# A minibinder on the surface of ALG13

The surface we are looking at belongs to the UDP-N-acetylglucosamine transferase subunit ALG13 from an unclassified Microbacterium. It runs from the protein's N-terminal segment, across a largely hydrophobic helical face, to a histidine-bearing loop and the helix that follows it. A 63-residue helical minibinder lies over it.

The target sequence, possibly a single domain: MPSVLDEFDAFASEAPEHALRVFVTLGTIRPYRFDALVEGVLSSGVATDSTVWQLGVTSRAGLPGKVFEQMSSAAFDEAVAEADVVVTHAGVGSILALLNAGKFPIVVARRRARGEHVDDHQLQAAALIERTGVGVVAEPHEVTPGLVEHAARMRVLAR

The starting binder: MTPEEIIRRARELIEAGDPAGAFDLLLDAMGNGVTLSEAERIMEAIKRLYRENGFSEAVDYYF

Co-folded model of the target and the binder:
């Protein structure tokens, strides 16, 4: 019996002709911050004035682009549609929404050891992505310009 | 298992005080034989069951 993610195929497409538009979304879980991912993306140099950040309770001074604590469903869908690359926490709802929108997500699981969640349950969803190949799993420090450029060339389509 | 059967088992787990077990059922289903729309339906049912059974924090923790 196929997994839900076997309903999707990933494939390479033409590279964007503009500077990459990155959407970073951490979900809204309280009170757990995901500072490691924000810092990873920031320190890699991939974020620009076009970057959109949906950060929940996570905050960081000096981020380029637009920062939201929460987004309406419409605003979230718009941010996804406009993004060349989405970097997301490994929330099941977020992953399904991104695949439905044709995005090849960079998925980063929240970890208990970093105080990012009550446990390591997001690793289960990340493992599913890794097995199916409809996205890529990374640690915060692995969200490099090279990985972002790779993800920007990838698309996902429902079979 | 059908989505209806998965939701029924999730309800039983939640009513027995095991919201983590209900989340595990969703992830297992996503790896084994449910469609995307079925997974979304199961997810929304589990969220509702959490709220109804005193596990509103589990909605935030898992979803």
């Amino acid at each position: 019996m196929p997994s839900v993610l076997d309903e999707f195929d990933a494939f390479a497409s033409e590279a964007p002709e503009h500077a990459l538009r990155v959407f970073v979304t951490l979900g809204t879980i309280r009170p757990y911050r995901f500072d490691a991912l924000v810092e990873g993306v920031l320190s890699s140099g991939v974020a620009t004035d076009s970057t959109v950040w949906q950060l929940g309770v996570t905050s960081r001074a000096g981020l380029p682009g637009k920062v939201f604590e929460q987004m309406s469903s419409a605003a979230f869908d718009e941010a996804v549609a406009e993004a060349d690359v989405v970097v997301t926490h490994a929330g099941v709802g977020s992953i399904l929404a991104l695949l439905n929108a044709g995005k090849f997500p960079i998925v980063v699981a929240r970890r208990r050891a970093r105080g990012e969640h009550v446990d390591d349950h997001q690793l289960q969803a990340a493992a599913l992505i890794e097995r199916t190949g409809v996205g890529v799993v990374a640690e915060p420090h692995e969200v490099t310009p090279g990985l972002v450029e790779h993800a920007a060339r990838m698309r996902v389509l429902a079979r | 298992m059908t989505p209806e059967e998965i939701i029924r088992r999730a309800r039983e787990l939640i009513e027995a005080g095991d919201p983590a077990g209900a989340f595990d059922l969703l992830l297992d289903a996503m790896g084994n034989g449910v469609t995307l729309s079925e997974a979304e339906r199961i997810m929304e049912a589990i969220k509702r069951l959490y709220r109804e059974n005193g596990f509103s924090e589990a909605v935030d923790y898992y979803f």

Nothing here is measured: the structures are predicted, and each effect on binding is a judgment drawn from how a model rates the interface.

At the outset, the binder's helix 2 covers target V4, V92, L96, H121, Q124 and L128. Helix 3 reaches target F8, G93, L96 and N100, and helix 4 meets target I29, H117 and H121. We compare each design with the best so far, which we call the reference. Changed residues always belong to the binder, and the partners they touch belong to the target.

## Helix 2 and the loop beyond it

We begin with F23M, D24E, L26Y and L27S. F23 rests against V92 and H121, L27 leans on Q124, and D24 and L26 only graze Q124 and V92, respectively. The calculation disfavors the set, and the model cannot place the binder reliably. Losing both an aromatic ring and a leucine from this face may be the cause, but we cannot separate the changes.

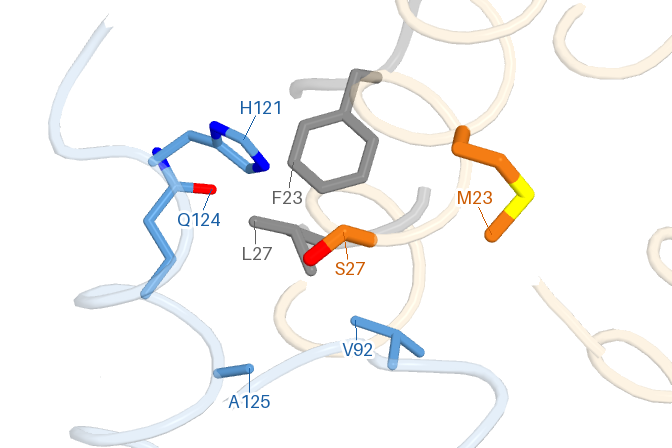
L27S and F23M near target V92, H121, Q124 and A125, with old side chains in gray, new ones in orange and target residues in blue. Here and below, any dashes link polar atoms that lie close in one sampled model; the text goes by what most predictions agree on, which may be fewer bonds.

Now take M30L. The methionine nestles among V4, V92, L96 and L128, and its backbone hydrogen-bonds to that of V4. Computed binding stays about level. Leucine keeps the hydrogen bond and touches V4 and V92, but falls short of L96 and L128, so methionine's full reach appears dispensable.

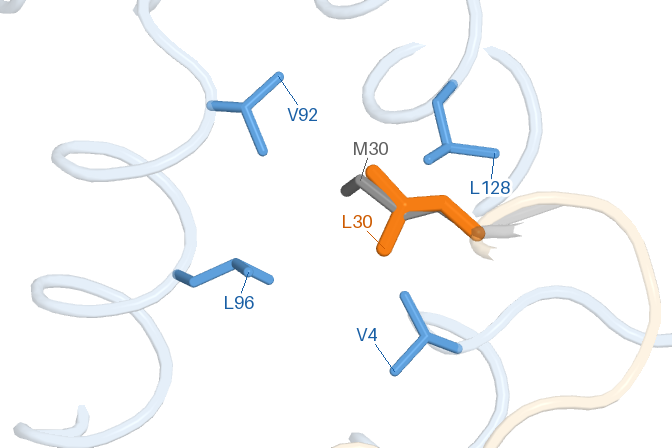
M30L among target V4, V92, L96 and L128.

The next design combines L27I, E40K, Y61F and Y62F. L27 lies against Q124, and E40 hydrogen-bonds to N100. Y62 touches H121, while Y61 touches I29 and H117 and bonds through its backbone to H117 and H121. The calculation is indifferent. Those contacts all survive, and F61 adds V118. Lysine still bonds to N100, which makes sense because an asparagine amide can both donate and accept hydrogen bonds.

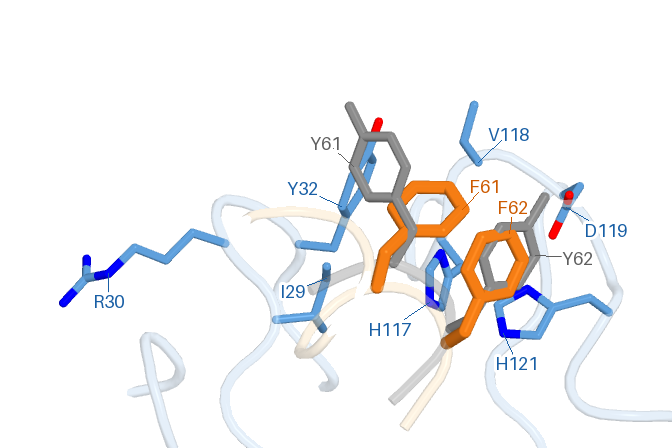
Y61F and Y62F beside target I29, H117, V118, D119 and H121.

N32Q lengthens a loop residue that brushes M1, P2 and S3. We see no real movement in computed binding. The glutamine finds no lasting partner, suggesting that this side chain contributes little. The starting binder remains the reference.

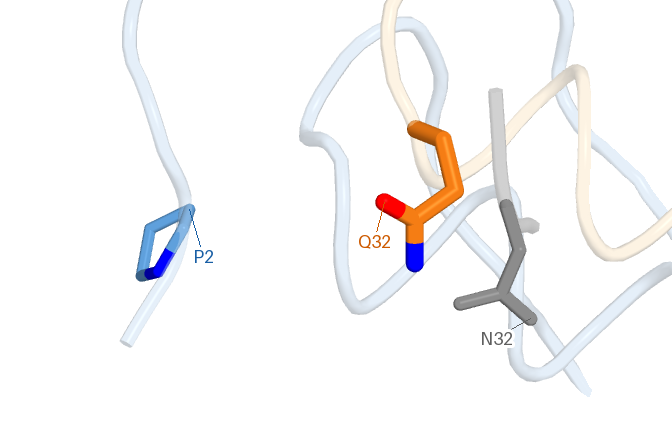
N32Q near target P2.

With M30P, we return to the methionine that sits among hydrophobic side chains and pairs its backbone with V4. Computed binding goes down, and no dependable binding arrangement emerges. Leucine is tolerated here, so the likely trouble is proline's backbone: it lacks an amide hydrogen and tends to distort a helix.

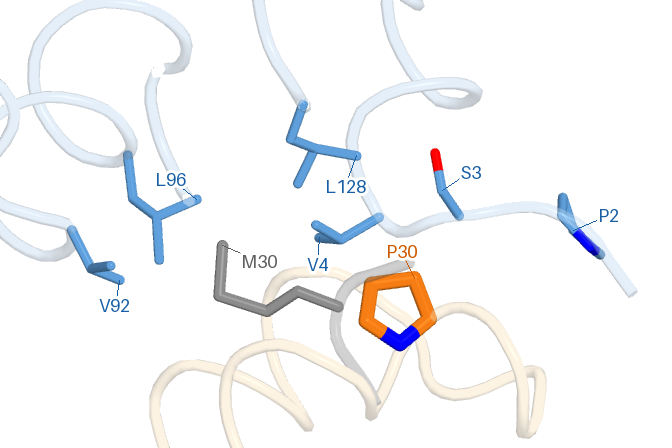
M30P laid onto the earlier design's pose, near target P2, S3, V4, V92, L96 and L128.

## Around the target's H121 and Q124

F23Y adds a hydroxyl to the ring that rests on V92 and H121. This design is favored by the calculation and becomes the reference. Tyrosine keeps both partners. Nearby, binder L27 gains target A125, and binder Y61 gives up target I29 while gaining side-chain contact with H121 and a hydrogen bond to D119. The hydroxyl shows no bond of its own here, so the benefit may come from a subtle reseating of the interface.

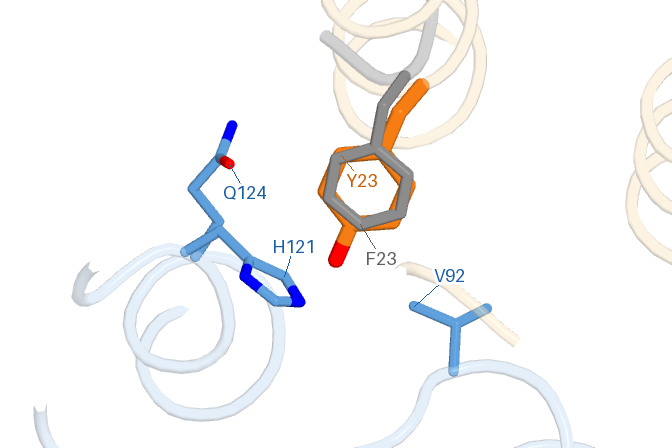
F23Y beside target V92, H121 and Q124.

On that background come L27Y, N32E, E40Q and Y62L. L27 now contacts V92, Q124 and A125, N32 skims the N-terminus, E40 bonds to N100, and Y62 lies against H121. Computed binding drops sharply, and the binder's placement becomes uncertain. Crowding at 27 or the missing ring at 62 could be responsible, though neither is isolated.

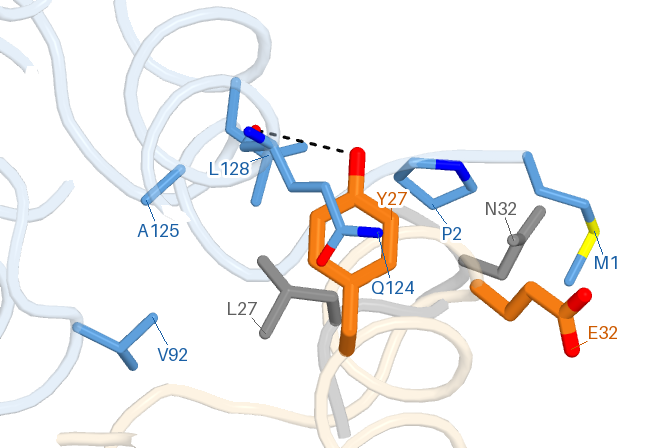
L27Y and N32E with target M1, P2, V92, Q124, A125 and L128.

Consider D24R, L26K, E40D and Y61T. D24 hydrogen-bonds to Q124, E40 does so to N100, and L26 lightly touches V92. Y61 spreads over H117, V118 and H121, with hydrogen bonds to H117 and D119. The calculation strongly disfavors the combination and offers no trustworthy complex. A charge near hydrophobic V92 is one suspect, and a short, branched residue at 61 is another.

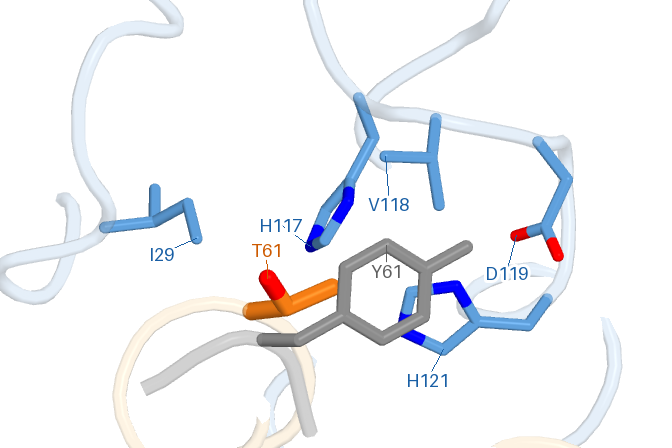
Y61T beside target I29, H117, V118, D119 and H121.

L27F, on its own, replaces the leucine that meets V92, Q124 and A125. Down goes computed binding. The ring keeps Q124 and A125 but trades V92 for L128. Binder M30 loses target L128 and binder L36 loses target L96, although helix 4 picks up target T28 and I29. Since isoleucine is accepted here in an earlier combination, the ring is probably too bulky to fit without disturbing its neighbors.

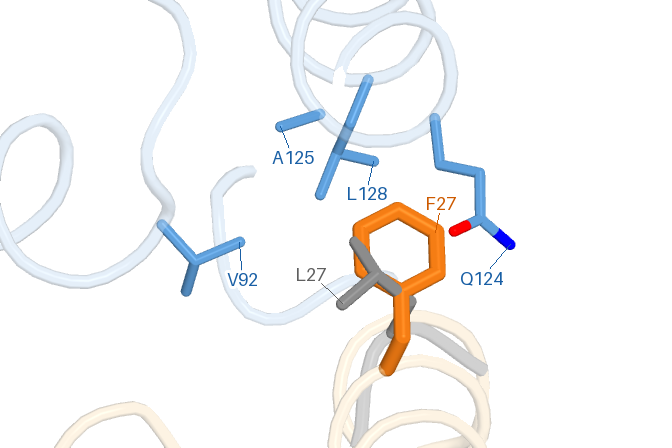
L27F among target V92, Q124, A125 and L128.

## Helix 3 and the binder's C-terminal end

E40M exchanges the glutamate that hydrogen-bonds to N100 for an uncharged, flexible side chain. Computed binding goes up, and we carry M40 forward alongside Y23. The methionine settles against L96. Binder A39 also gains target L96, while binder L36 lets go of target V4. Covering hydrophobic surface is plausibly worth more here than a polar bond that must compete with water.

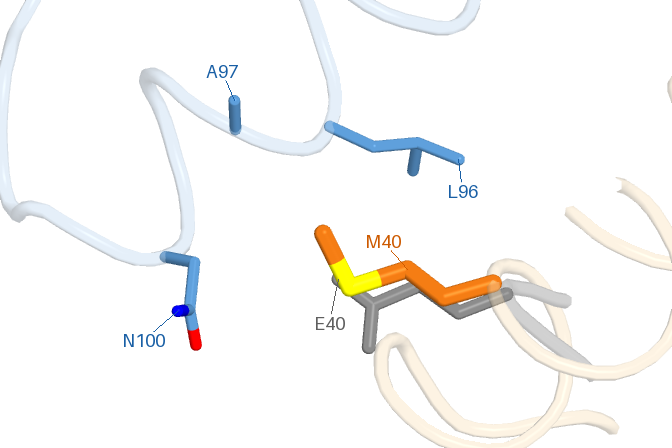
E40M near target L96, A97 and N100.

Next we have D24E, V34I, Y61E and F63L. D24 bonds to Q124, V34 pairs its backbone with V4, and F63 touches V92. Y61 covers H117, V118 and H121 and bonds to D119. The calculation finds little to choose between this design and the reference, which stays. The bonds to Q124, V4 and D119 disappear, but L63 makes a backbone bond with G93, and binder Y23 bonds to the backbone of target H121. E61 retains tyrosine's backbone bonds to H117 and H121. Gains and losses may simply cancel.

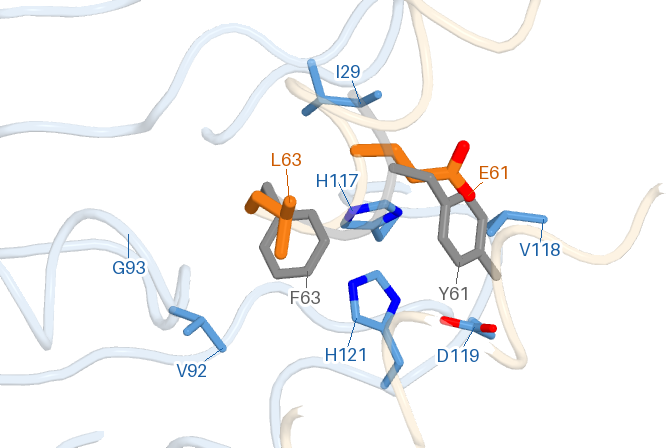
Y61E and F63L with target I29, V92, G93, H117, V118, D119 and H121.

Another design brings together R11E, S37E, M43A and Y61R. Neither R11 nor S37 has a regular partner. M43 lies on G93 and L96, and Y61 holds its place along the H117 loop. The calculation favors this set, so all of it enters the reference.

E11 and E37 still make no lasting contact, and A43 merely grazes L96. R61 loses the D119 bond but keeps the backbone bonds and lies along H117 and V118. Binder Y23 bonds to the backbone of target H121, while binder L26 and Y62 engage target V92, the latter backbone to backbone. Binder L36 loses its bond to target E7, and binder A39 loosens from target L96. A smaller residue at 43 might let the helices settle closer, and arginine might suit the acidic neighborhood of D119, but no single change can take the credit.

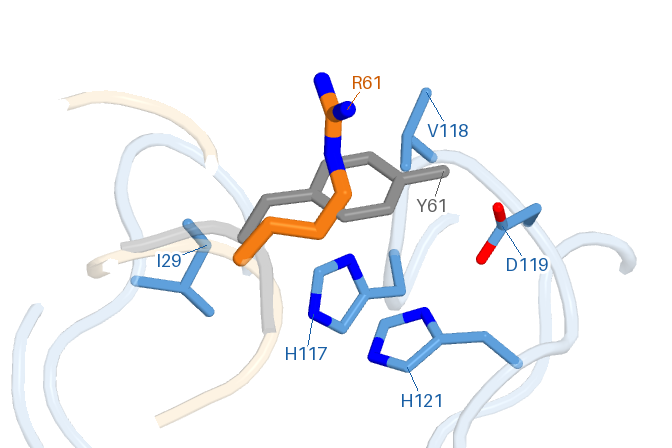
Y61R beside target I29, H117, V118, D119 and H121.

## Along the faces of helices 2 and 3

D24L puts a hydrocarbon where aspartate hydrogen-bonds to Q124. Computed binding holds steady. Leucine only brushes the glutamine, so that hydrogen bond seems to be worth little by itself. We keep D24.

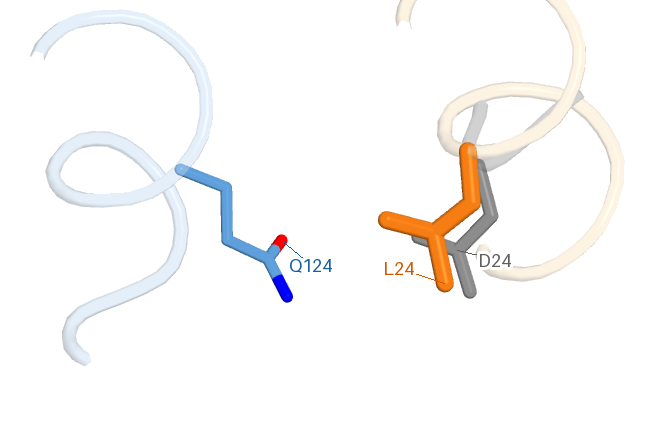
D24L next to target Q124.

A39S adds a hydroxyl to an alanine in light contact with V4 and L96. The calculation treats the two much alike, and the reference stands. Serine makes the same glancing contacts, presumably because it takes up little more room.

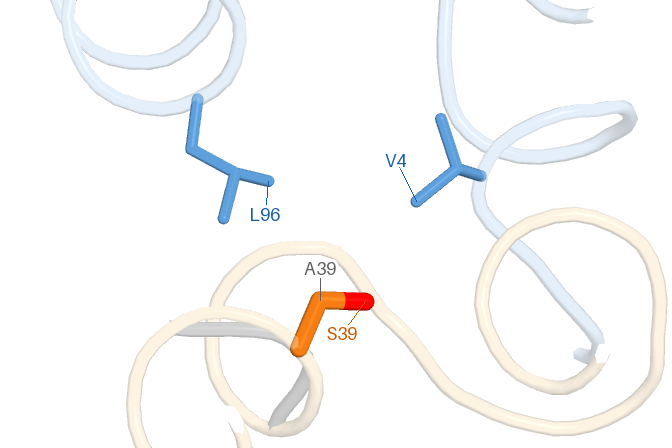
A39S near target V4 and L96.

Now come Y23S, A29S, G33I and Y62H. Y23 touches V92 and H121 and bonds to the latter's backbone. Y62 also touches H121, and pairs its backbone with V92. A29 and G33 skim the N-terminal segment. Computed binding falls steeply, with no convincing placement of the binder. Replacing both tyrosines around H121 is a plausible cause, although isoleucine could also strain the loop where glycine sits.

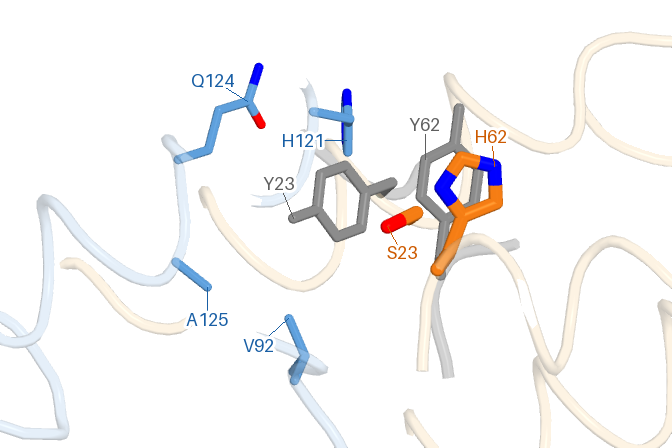
Y62H and Y23S with target V92, H121, Q124 and A125.

A39F places a ring at the alanine that grazes V4 and L96. This is heavily disfavored by the calculation. The binder shifts, and F39 lands on V92 and L128. Binder M30 and V34 form new bonds to target R131, but binder Y23 and D24 lose their hydrogen bonds, and binder L27 leaves target A125. Given that serine fits, the ring probably acts as a wedge in a space suited to something small.

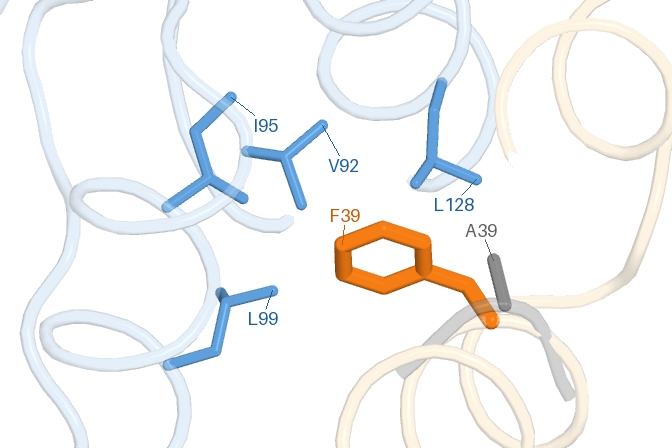
A39F with the old binder laid onto the new pose, near target V92, I95, L99 and L128.

Then take L26V, G31A, R41Y and R61E. L26 rests on V92, G31 lies close to S3, L128 and R131, and R41 has no regular partner. R61 runs along H117 and V118, its backbone bonded to H117 and H121. We get a large fall in computed binding. V26 hardly reaches V92, A31 makes only faint contacts, and Y41 stays unengaged. E61 keeps the backbone bonds but swaps V118 for I29. Binder L36 and A39 gain target L96, while binder Y23 and D24 lose their hydrogen bonds. Glutamate at 61 is tolerated in an earlier combination, so we cannot simply blame the charge reversal, and the contacts do not settle the cause.

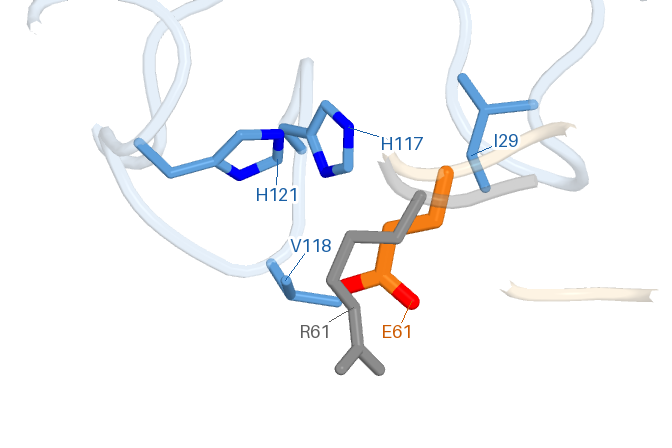
R61E beside target I29, H117, V118 and H121.

## The whole interface

The best design overall carries R11E, F23Y, S37E, E40M, M43A and Y61R. Its predicted binding is far better than that of the starting binder, and the model is confident about its interface.

Its sequence: MTPEEIIRRAEELIEAGDPAGAYDLLLDAMGNGVTLEEAMRIAEAIKRLYRENGFSEAVDRYF

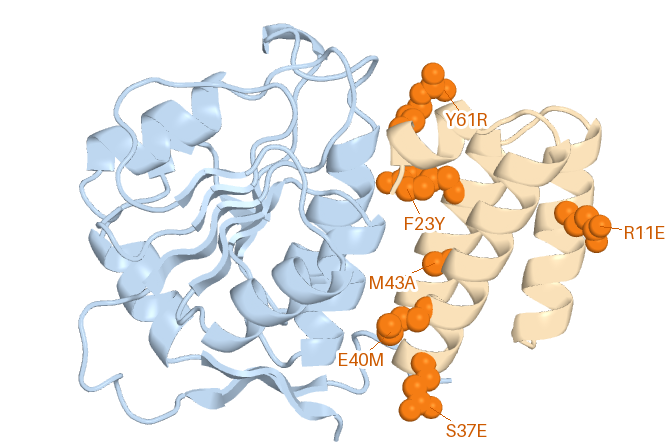
The whole final complex, with the target in pale blue, the binder in pale orange and side chains that differ from the start as orange spheres.

So what does this target want? The predictions favor hydrophobic cover around its V92, supplied by binder Y23, L26, L27, M30 and F63. Tyrosine is preferred to phenylalanine at 23, where it can also bond to the backbone of target H121. Position 27 suits a medium aliphatic side chain, and 30 takes methionine or leucine.

On helix 3, binder L36 covers target V4, F8, L99 and N100. Position 39 does best kept small, and methionine is favored over glutamate at 40, where it ends up against target N100. Backbone hydrogen bonds secure the edges, joining binder M30 and V34 to target V4, and binder R61 to target H117 and H121. Binder Y62, whose ring meets target H121, adds a backbone bond to target V92. The side chain at 61 has some latitude, with arginine in the best combination, and position 24 is forgiving.

The calculations steer us away from proline at 30, from bulky rings at 27 and 39 and, more tentatively, from stripping away the aromatic side chains that flank the target's H121.